# Shaping a nanobody against the sulfur relay protein TusB/DsrH

The target, TusB/DsrH from Alcanivoracaceae, has this sequence: MSTLHLVAFSPSRTDLLAQVAACLGENDEVVLLEAGVFIAGNAAACATFTGTRCYVLQDETVLAADGMAAIDWATLIALTESHPRCLSWWP

The starting binder is a nanobody (VHH): QVQLVESGGGLVQAGGSLRLSCAASGYTDDFLITGWFRQAPGKEREGVAAMLGGGTQTLYADSVKGRFTISRDKGKNTVYLQMDSLKPEDTATYYCAALSASYQGGSHTQWGQGTQVTVSS

Here is the predicted structure of the unmutated complex.
Amino acid sequence: MSTLHLVAFSPSRTDLLAQVAACLGENDEVVLLEAGVFIAGNAAACATFTGTRCYVLQDETVLAADGMAAIDWATLIALTESHPRCLSWWP
Amino acid sequence: QVQLVESGGGLVQAGGSLRLSCAASGYTDDFLITGWFRQAPGKEREGVAAMLGGGTQTLYADSVKGRFTISRDKGKNTVYLQMDSLKPEDTATYYCAALSASYQGGSHTQWGQGTQVTVSS
């Protein structure tokens, strides 16, 4: 069973990064949205997701760390439909 | 239960304008993103525009940038799509959709019933 994690908090919330890390399963995937988009540009925060497939929700500017793909609104919805479980993480 | 209801569709000539509305009934506190999809007969559903629930980000398909504007009522209970400079290729059924933080009933996305937009040349 894979979980899609929707991460909507800034990289300054290291407490929430630790909580997400504790919940990450082997086949889980992550979408960074809202303030979470800035995690893609923060090397320390990105390290939380080493070995996990991560996406960044953007349509105007593509900013990605290694292993992160920019996705649009339609792709996000498709991901939520293909995962049996979604967890959302917000400040 | 939250329900999404679209309105404002219709027939318009190319170059014209329409404003679609998506009214949500009930609590919308856990909506992360609300936005619009469209689907023409025989084509795949495509994302048009979305607004994130935190209010900081809007997303547009390349085909509508500069022509369509997504906005929200001050009460955050209604999301609008202002469609200007309409083209025949904008003809489609337009659906409101909202992504919820909470899992409900086998889908994380709530969909409206759709409103038809027809743009004649």

Residues are numbered sequentially along each chain, not by an antibody convention. The site on the target includes a helical face bearing W73, L76, I77, T80 and E81, strand residues L6, L57 and R85 to S88, and loops bearing L33, E34, Q58, D59, W90 and P91. Every structure and outcome here comes from computation, with no measurement of binding behind it.

Each candidate is made from the template, the best design so far, and compared with it. Replacements always refer to the binder.

## CDR2 and its neighbors

The first candidate combines Q57P and L99I. In CDR2, Q57 hydrogen-bonds to the backbone of target L57, while L99 in CDR3 rests against target L76 and T80. The candidate is predicted to bind worse and is set aside. No reliable complex emerges, so its contacts are unknown. Proline cannot make glutamine's hydrogen bond, and isoleucine branches closer to the backbone than leucine, so either could be responsible.

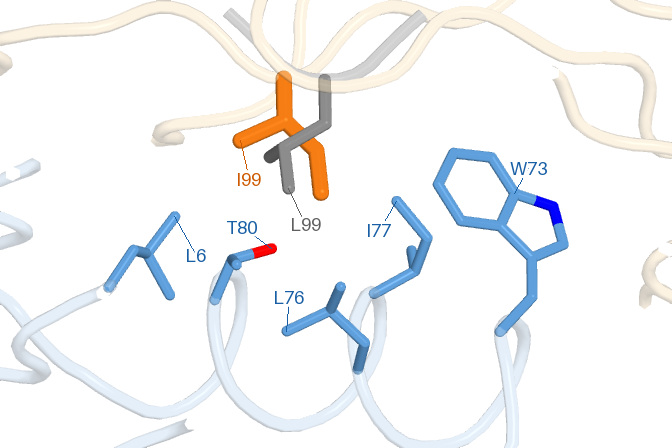
L99I near target L76, I77 and T80, with the old side chain gray, the new one orange and target residues blue. Dashes in these pictures mark polar contacts in a single prediction; only those that persist from model to model count as bonds in the text.

L52N and T109M alter the CDR2 leucine lying against target E34 and the CDR3 threonine lying against target I77. Predicted binding is far worse, and no position for the binder is found with confidence. Asparagine makes a greasy contact polar, and methionine needs more room than threonine, but their effects cannot be separated.

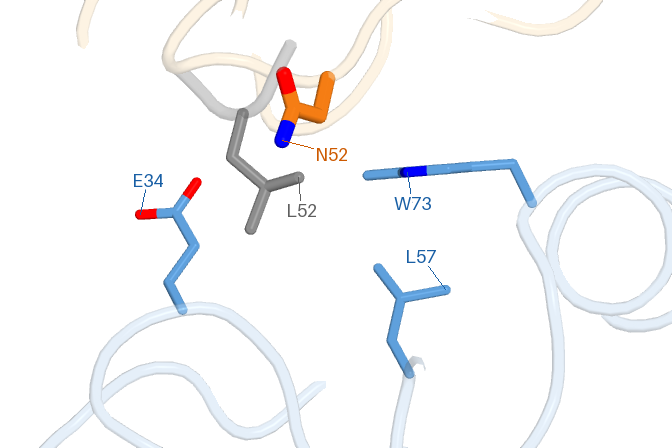
L52N beside target E34, L57 and W73.

L59N changes a single CDR2 leucine, which covers target L57, Q58 and D59. This candidate is predicted to bind worse. The asparagine hydrogen-bonds to the backbone of target Q58 but gives up the leucine's packing. A polar bond, which must compete with water, apparently does not repay the loss of that nonpolar contact.

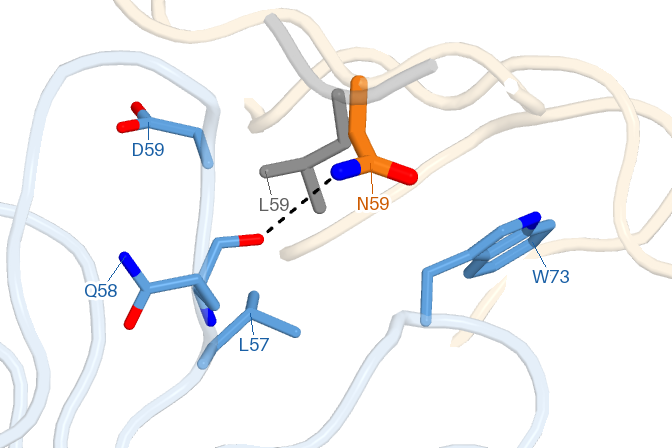
L59N with target L57, Q58, D59 and W73.

L52D and G53D place aspartates where L52 leans on target E34 and G53 grazes it. The pair is predicted to bind far worse, with no dependable binding geometry. Repulsion from the glutamate is a plausible cause, as is the loss of leucine's bulk or glycine's flexibility.

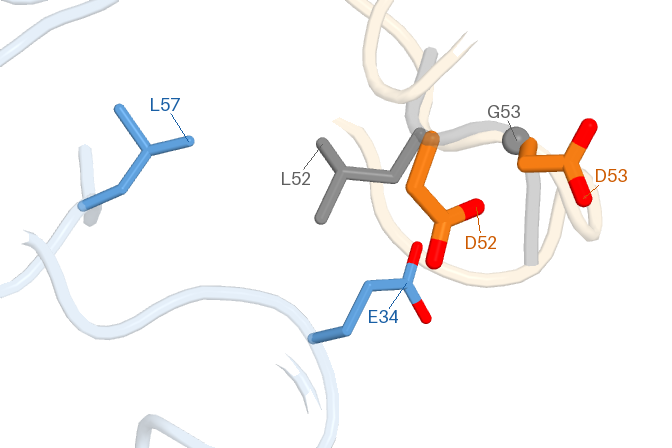
L52D and G53D laid onto the template's pose, near target E34 and L57.

## Glycines around the binding loops

G35D and G55L add side chains to G35, at the end of CDR1, and G55, in CDR2. These glycines only brush target W73 and E34, respectively. The prediction is far worse binding, and the complex is too uncertain to inspect. A glycine with little contact can still matter by leaving space or permitting a tight turn.

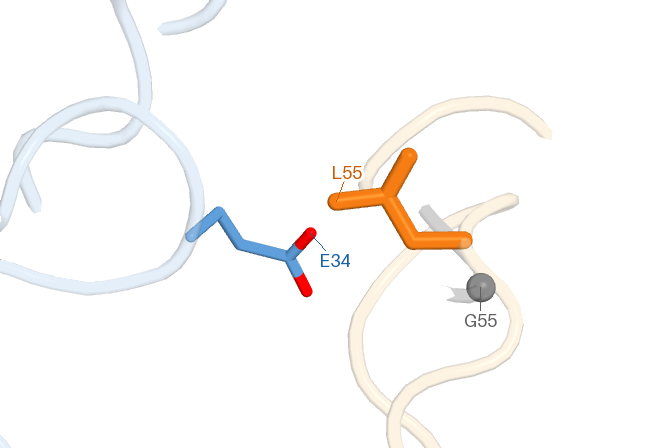
G55L next to target E34.

The next candidate pairs G35T with G54S. G35 lies at the edge of target W73, and the backbone of G54 hydrogen-bonds to target E34. It too is predicted to bind far worse and yields no trustworthy pose. Position 35 is common to this candidate and the previous one, which makes it a suspect.

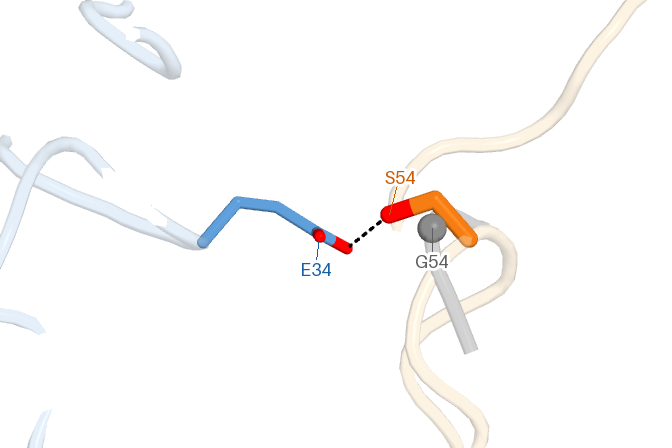
G54S next to target E34.

G35N changes the glycine near target W73 on its own. Binding is again predicted to be far worse, without a well-defined complex, and the starting design remains the template. Aspartate, threonine and asparagine may all intrude on space that the target's tryptophan needs. Because a change at 35 can do this much harm alone, the two preceding candidates say little about positions 54 and 55.

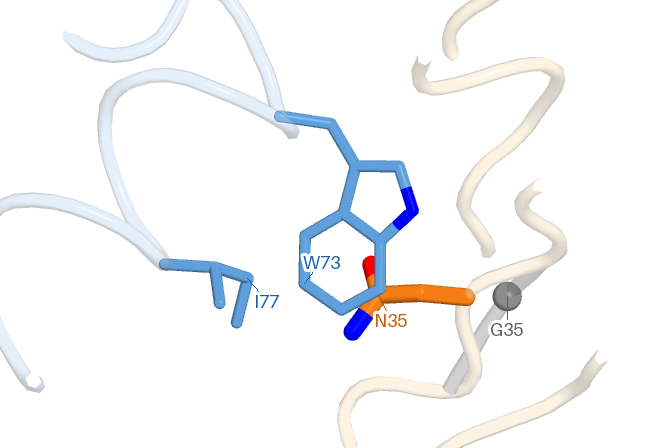
G35N laid onto the template's pose, near target W73 and I77.

G54I and G106E replace the CDR2 glycine whose backbone bonds to target E34 and a CDR3 glycine with no consistent contact. This candidate is predicted to bind better and becomes the template, carrying both replacements forward. I54 keeps the backbone bond and reaches target W90, while E106 lightly meets target R85, C86 and L87. Binder G105 and S107 now pair backbone to backbone with target S88 and C86, and binder L99 reaches target L6. Covering the tryptophan and settling CDR3 along the strand could both help, so neither replacement earns the credit alone.

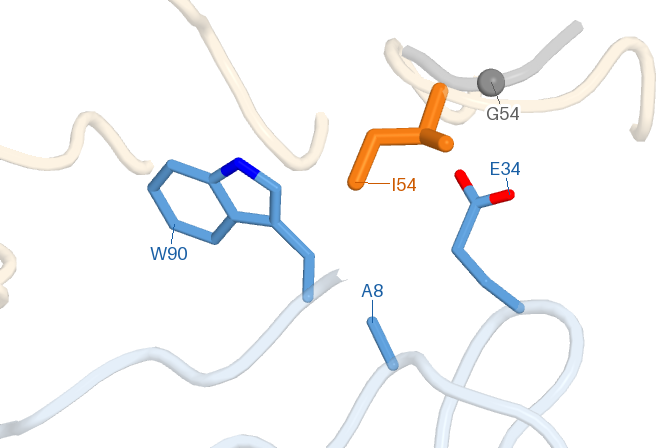
G54I among target A8, E34 and W90.

## The strand edge and the helical face

S107R and T109S both fall in CDR3. In the new template, S107 lies against target C86, pairs with its backbone and hydrogen-bonds to target S88. T109 touches target I77 and hydrogen-bonds to target T80. The candidate is predicted to bind worse and is dropped. Both new residues merely skim target E81, and although CDR2 gains some contacts, binder G105, A97 and L99 lose theirs with target S88, W73 and L6. Arginine's bulk or the loss of threonine's methyl group may dislodge CDR3.

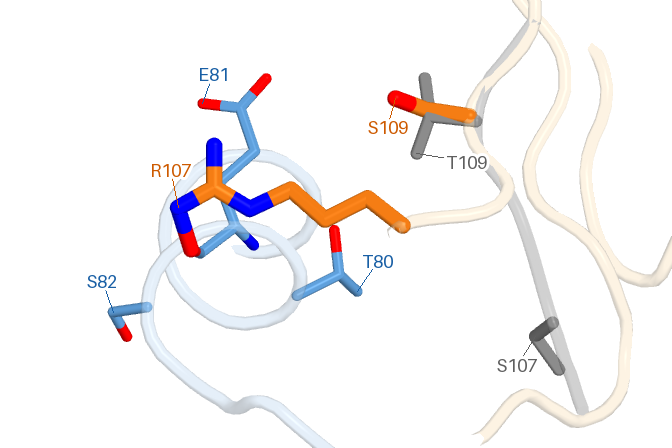
S107R and T109S near target T80, E81 and S82, with the old binder laid onto the new pose.

L59D and L99N replace two leucines, the first contacting target L57 and D59, the second target L6 and T80. Far worse binding is predicted, and the binder has no convincing placement. Both replacements remove nonpolar surface, and the new aspartate may also be repelled by the target's own D59.

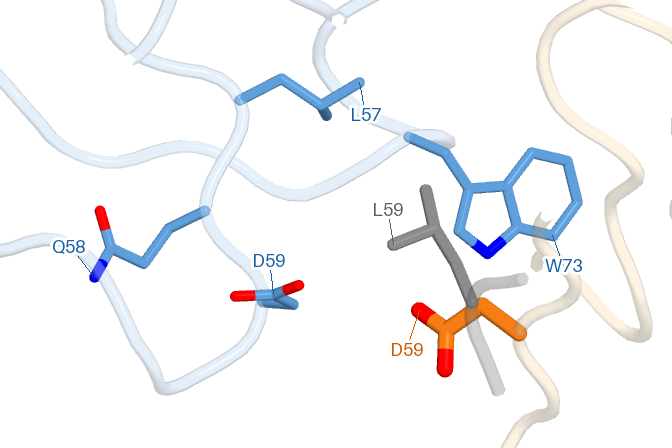
L59D with target L57, Q58, D59 and W73.

## Around target E34 and W90

G55S changes a CDR2 glycine whose backbone, in this template, hydrogen-bonds to target E34. The candidate is predicted to bind far better, and it takes over as the template. Serine keeps the backbone bond and adds one from its side chain to the same glutamate, while binder I54 extends its contact to target P91. A small hydroxyl is a good partner for a carboxylate, and here it probably secures the turn without sacrificing an existing interaction.

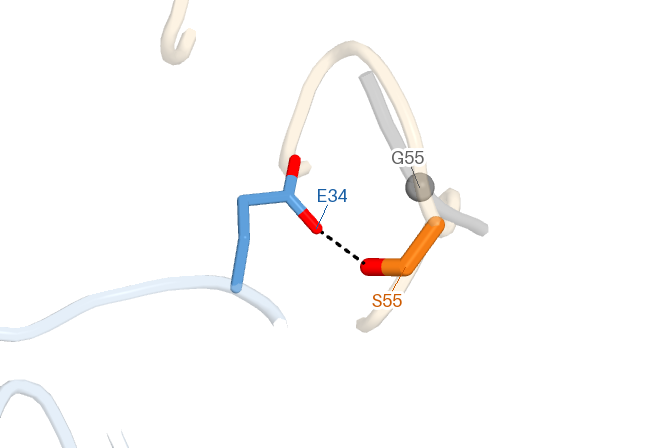
G55S next to target E34.

I54L alters the isoleucine that bonds through its backbone to target E34 and nestles against target E34, W90 and P91. Predicted binding is about the same, so the template keeps I54. Leucine reproduces these contacts, suggesting that this patch accepts either shape of hydrophobic side chain.

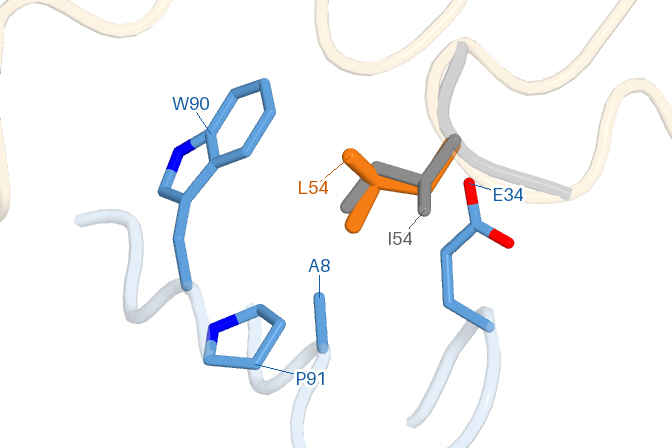
I54L among target A8, E34, W90 and P91.

L32I is combined with S107A. L32, in CDR1, contacts target L6, L33 and W90, while S107 lies along target C86 and hydrogen-bonds to target S88. The candidate is predicted to bind about as well as the template, which stays. I32 retains only target W90, and A107 keeps its hold on target C86 but cannot bond to the serine. Binder I54 and A101 also lose touch with target P91 and W90, respectively. The contacts do not explain why these losses cost so little.

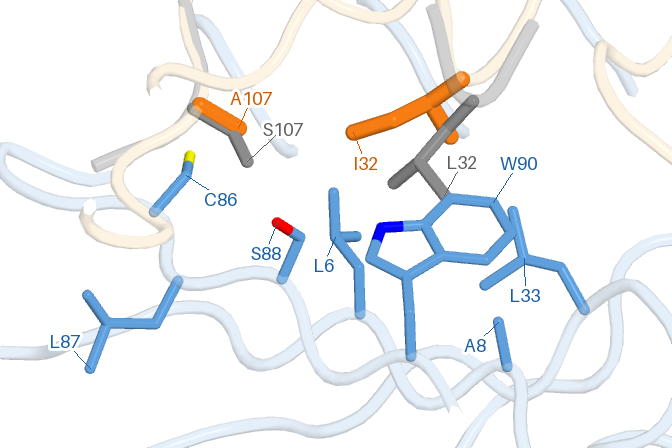
L32I and S107A with target L6, L33, C86, S88 and W90.

L52V shortens the leucine that spans target L33 and E34. Despite the conservative chemistry, it is predicted to bind far worse and is discarded. Valine touches E34 but no longer reaches L33 on the target. Binder L32 loses target W90, and I54 loses its packing with target E34 and P91. New contacts from binder Y103 and Q104 to target P91 and W90 evidently do not compensate. Together with the asparagine and aspartate candidates, this suggests that position 52 needs leucine's reach as well as its hydrophobicity.

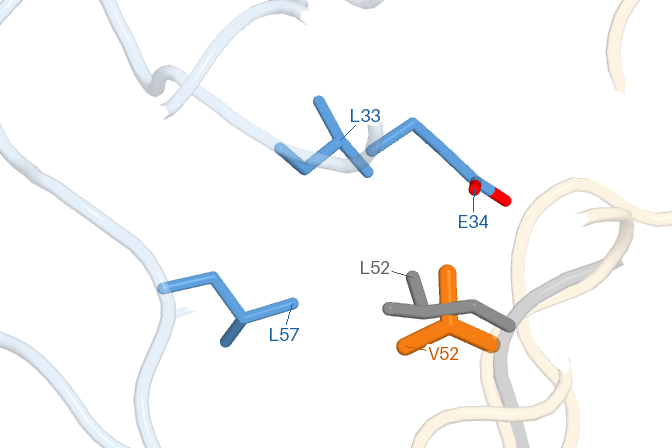
L52V beside target L33, E34 and L57.

I54L returns alongside Q57R. I54 sits against target E34, W90 and P91, whereas Q57 has no persistent contact in this template. There is no appreciable change in predicted binding, and neither replacement is kept. L54 preserves the isoleucine's contacts, and R57 forms a salt bridge with target D59 and a hydrogen bond to the backbone of target E34. The cost of taking a flexible, charged side chain out of water may cancel that gain.

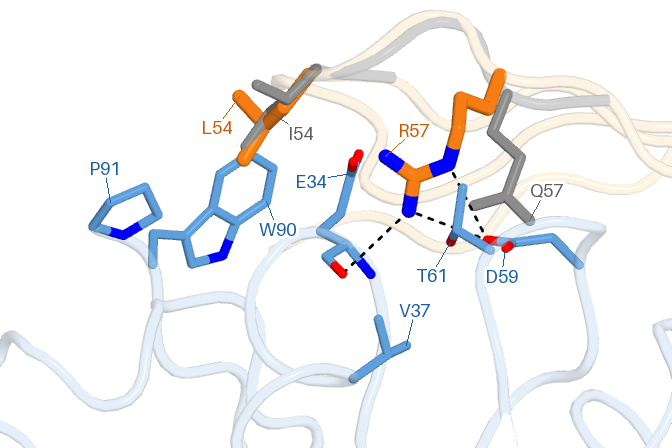
I54L and Q57R with target E34, D59, W90 and P91.

Another candidate joins D30G to I54L. D30, in CDR1, only grazes target W90, and I54 lies against that tryptophan and target E34 and P91. Binding is predicted to be essentially unchanged, and the template stands. G30 remains marginal and L54 makes the same contacts as before, so the aspartate seems to contribute little.

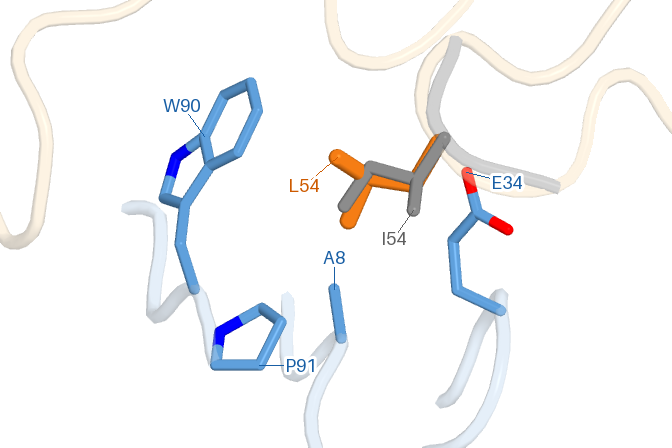
I54L with target A8, E34, W90 and P91.

## CDR3 and the rim of the site

S107A now appears alone, replacing the serine that pairs with target C86 and hydrogen-bonds to target S88. It is predicted to bind about equally well and is not adopted. Alanine retains the backbone pairing and packing with target C86, while binder Q104 gains contact with target W90, including a bond to its backbone. The hydroxyl at 107 appears dispensable as long as the residue still fits along the strand.

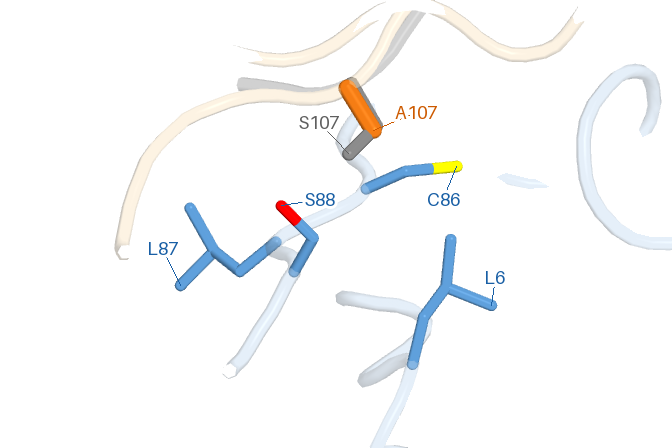
S107A with target L6, C86, L87 and S88.

A101Q enlarges a CDR3 alanine that touches target W90. The prediction shows no real difference in binding, so A101 stays. Glutamine meets the same tryptophan and finds no new partner, suggesting that there is room here but little to gain from the longer chain.

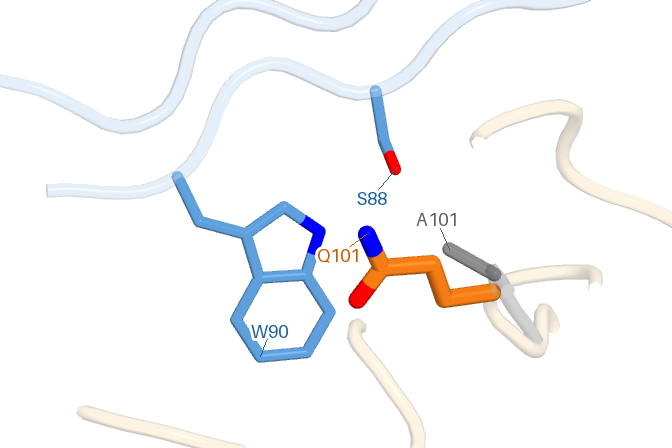
A101Q near target S88 and W90.

L59H and S107D replace the leucine lying on target L57 and D59 and the serine bound to target C86 and S88. This candidate is predicted to bind worse and is rejected. Histidine keeps only target L57, and aspartate makes no lasting contact. As with arginine at 107, the strand pairing disappears, perhaps because a larger, charged residue does not fit. The histidine may share the blame.

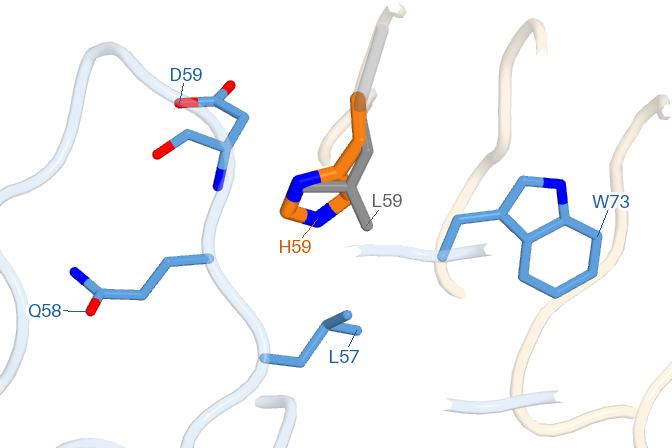
L59H with target L57, Q58, D59 and W73.

## What the target asks of a binder

The best design overall carries G54I, G55S and G106E: QVQLVESGGGLVQAGGSLRLSCAASGYTDDFLITGWFRQAPGKEREGVAAMLGISTQTLYADSVKGRFTISRDKGKNTVYLQMDSLKPEDTATYYCAALSASYQGESHTQWGQGTQVTVSS

It is predicted to bind far better than the starting nanobody, and its interface is modelled with confidence.

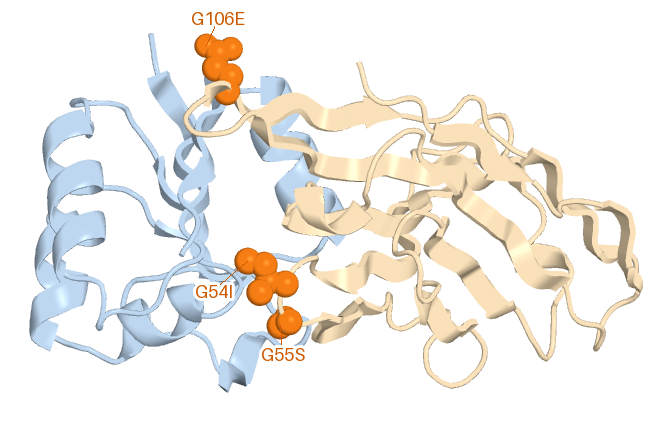
The whole final complex, with the target pale blue, the binder pale orange and the side chains that differ from the start as orange spheres.

The predictions favor a CDR2 turn that surrounds target E34 with hydrogen bonds, from the backbone of binder residues 53 to 55 and from a serine hydroxyl at 55. Around the turn they favor hydrophobic side chains: leucine at 52 to reach target L33, isoleucine or leucine at 54 to cover target W90 and P91, and leucine at 59 against target L57.

Along the target's strand, the models favor serine or alanine at binder position 107, pairing with the backbone of target C86, while binder E106 lies against target R85. On the helical face, binder I33, F37, A50 and A97 enclose target W73, with position 35 best left as glycine. Binder L99 and T109 contact target T80, and binder R45 forms a salt bridge with target E81, although these residues were never changed singly.

The predictions argue against adding a side chain at 35, shortening the leucine at 52, or putting polar residues at 52 or 59. With less certainty, they also disfavor charged residues at 107, polar ones at 99 and acidic ones near target E34 and D59. The replacements tried at binder positions 30, 32 and 101, and arginine at 57, appear tolerated but bring no predicted gain.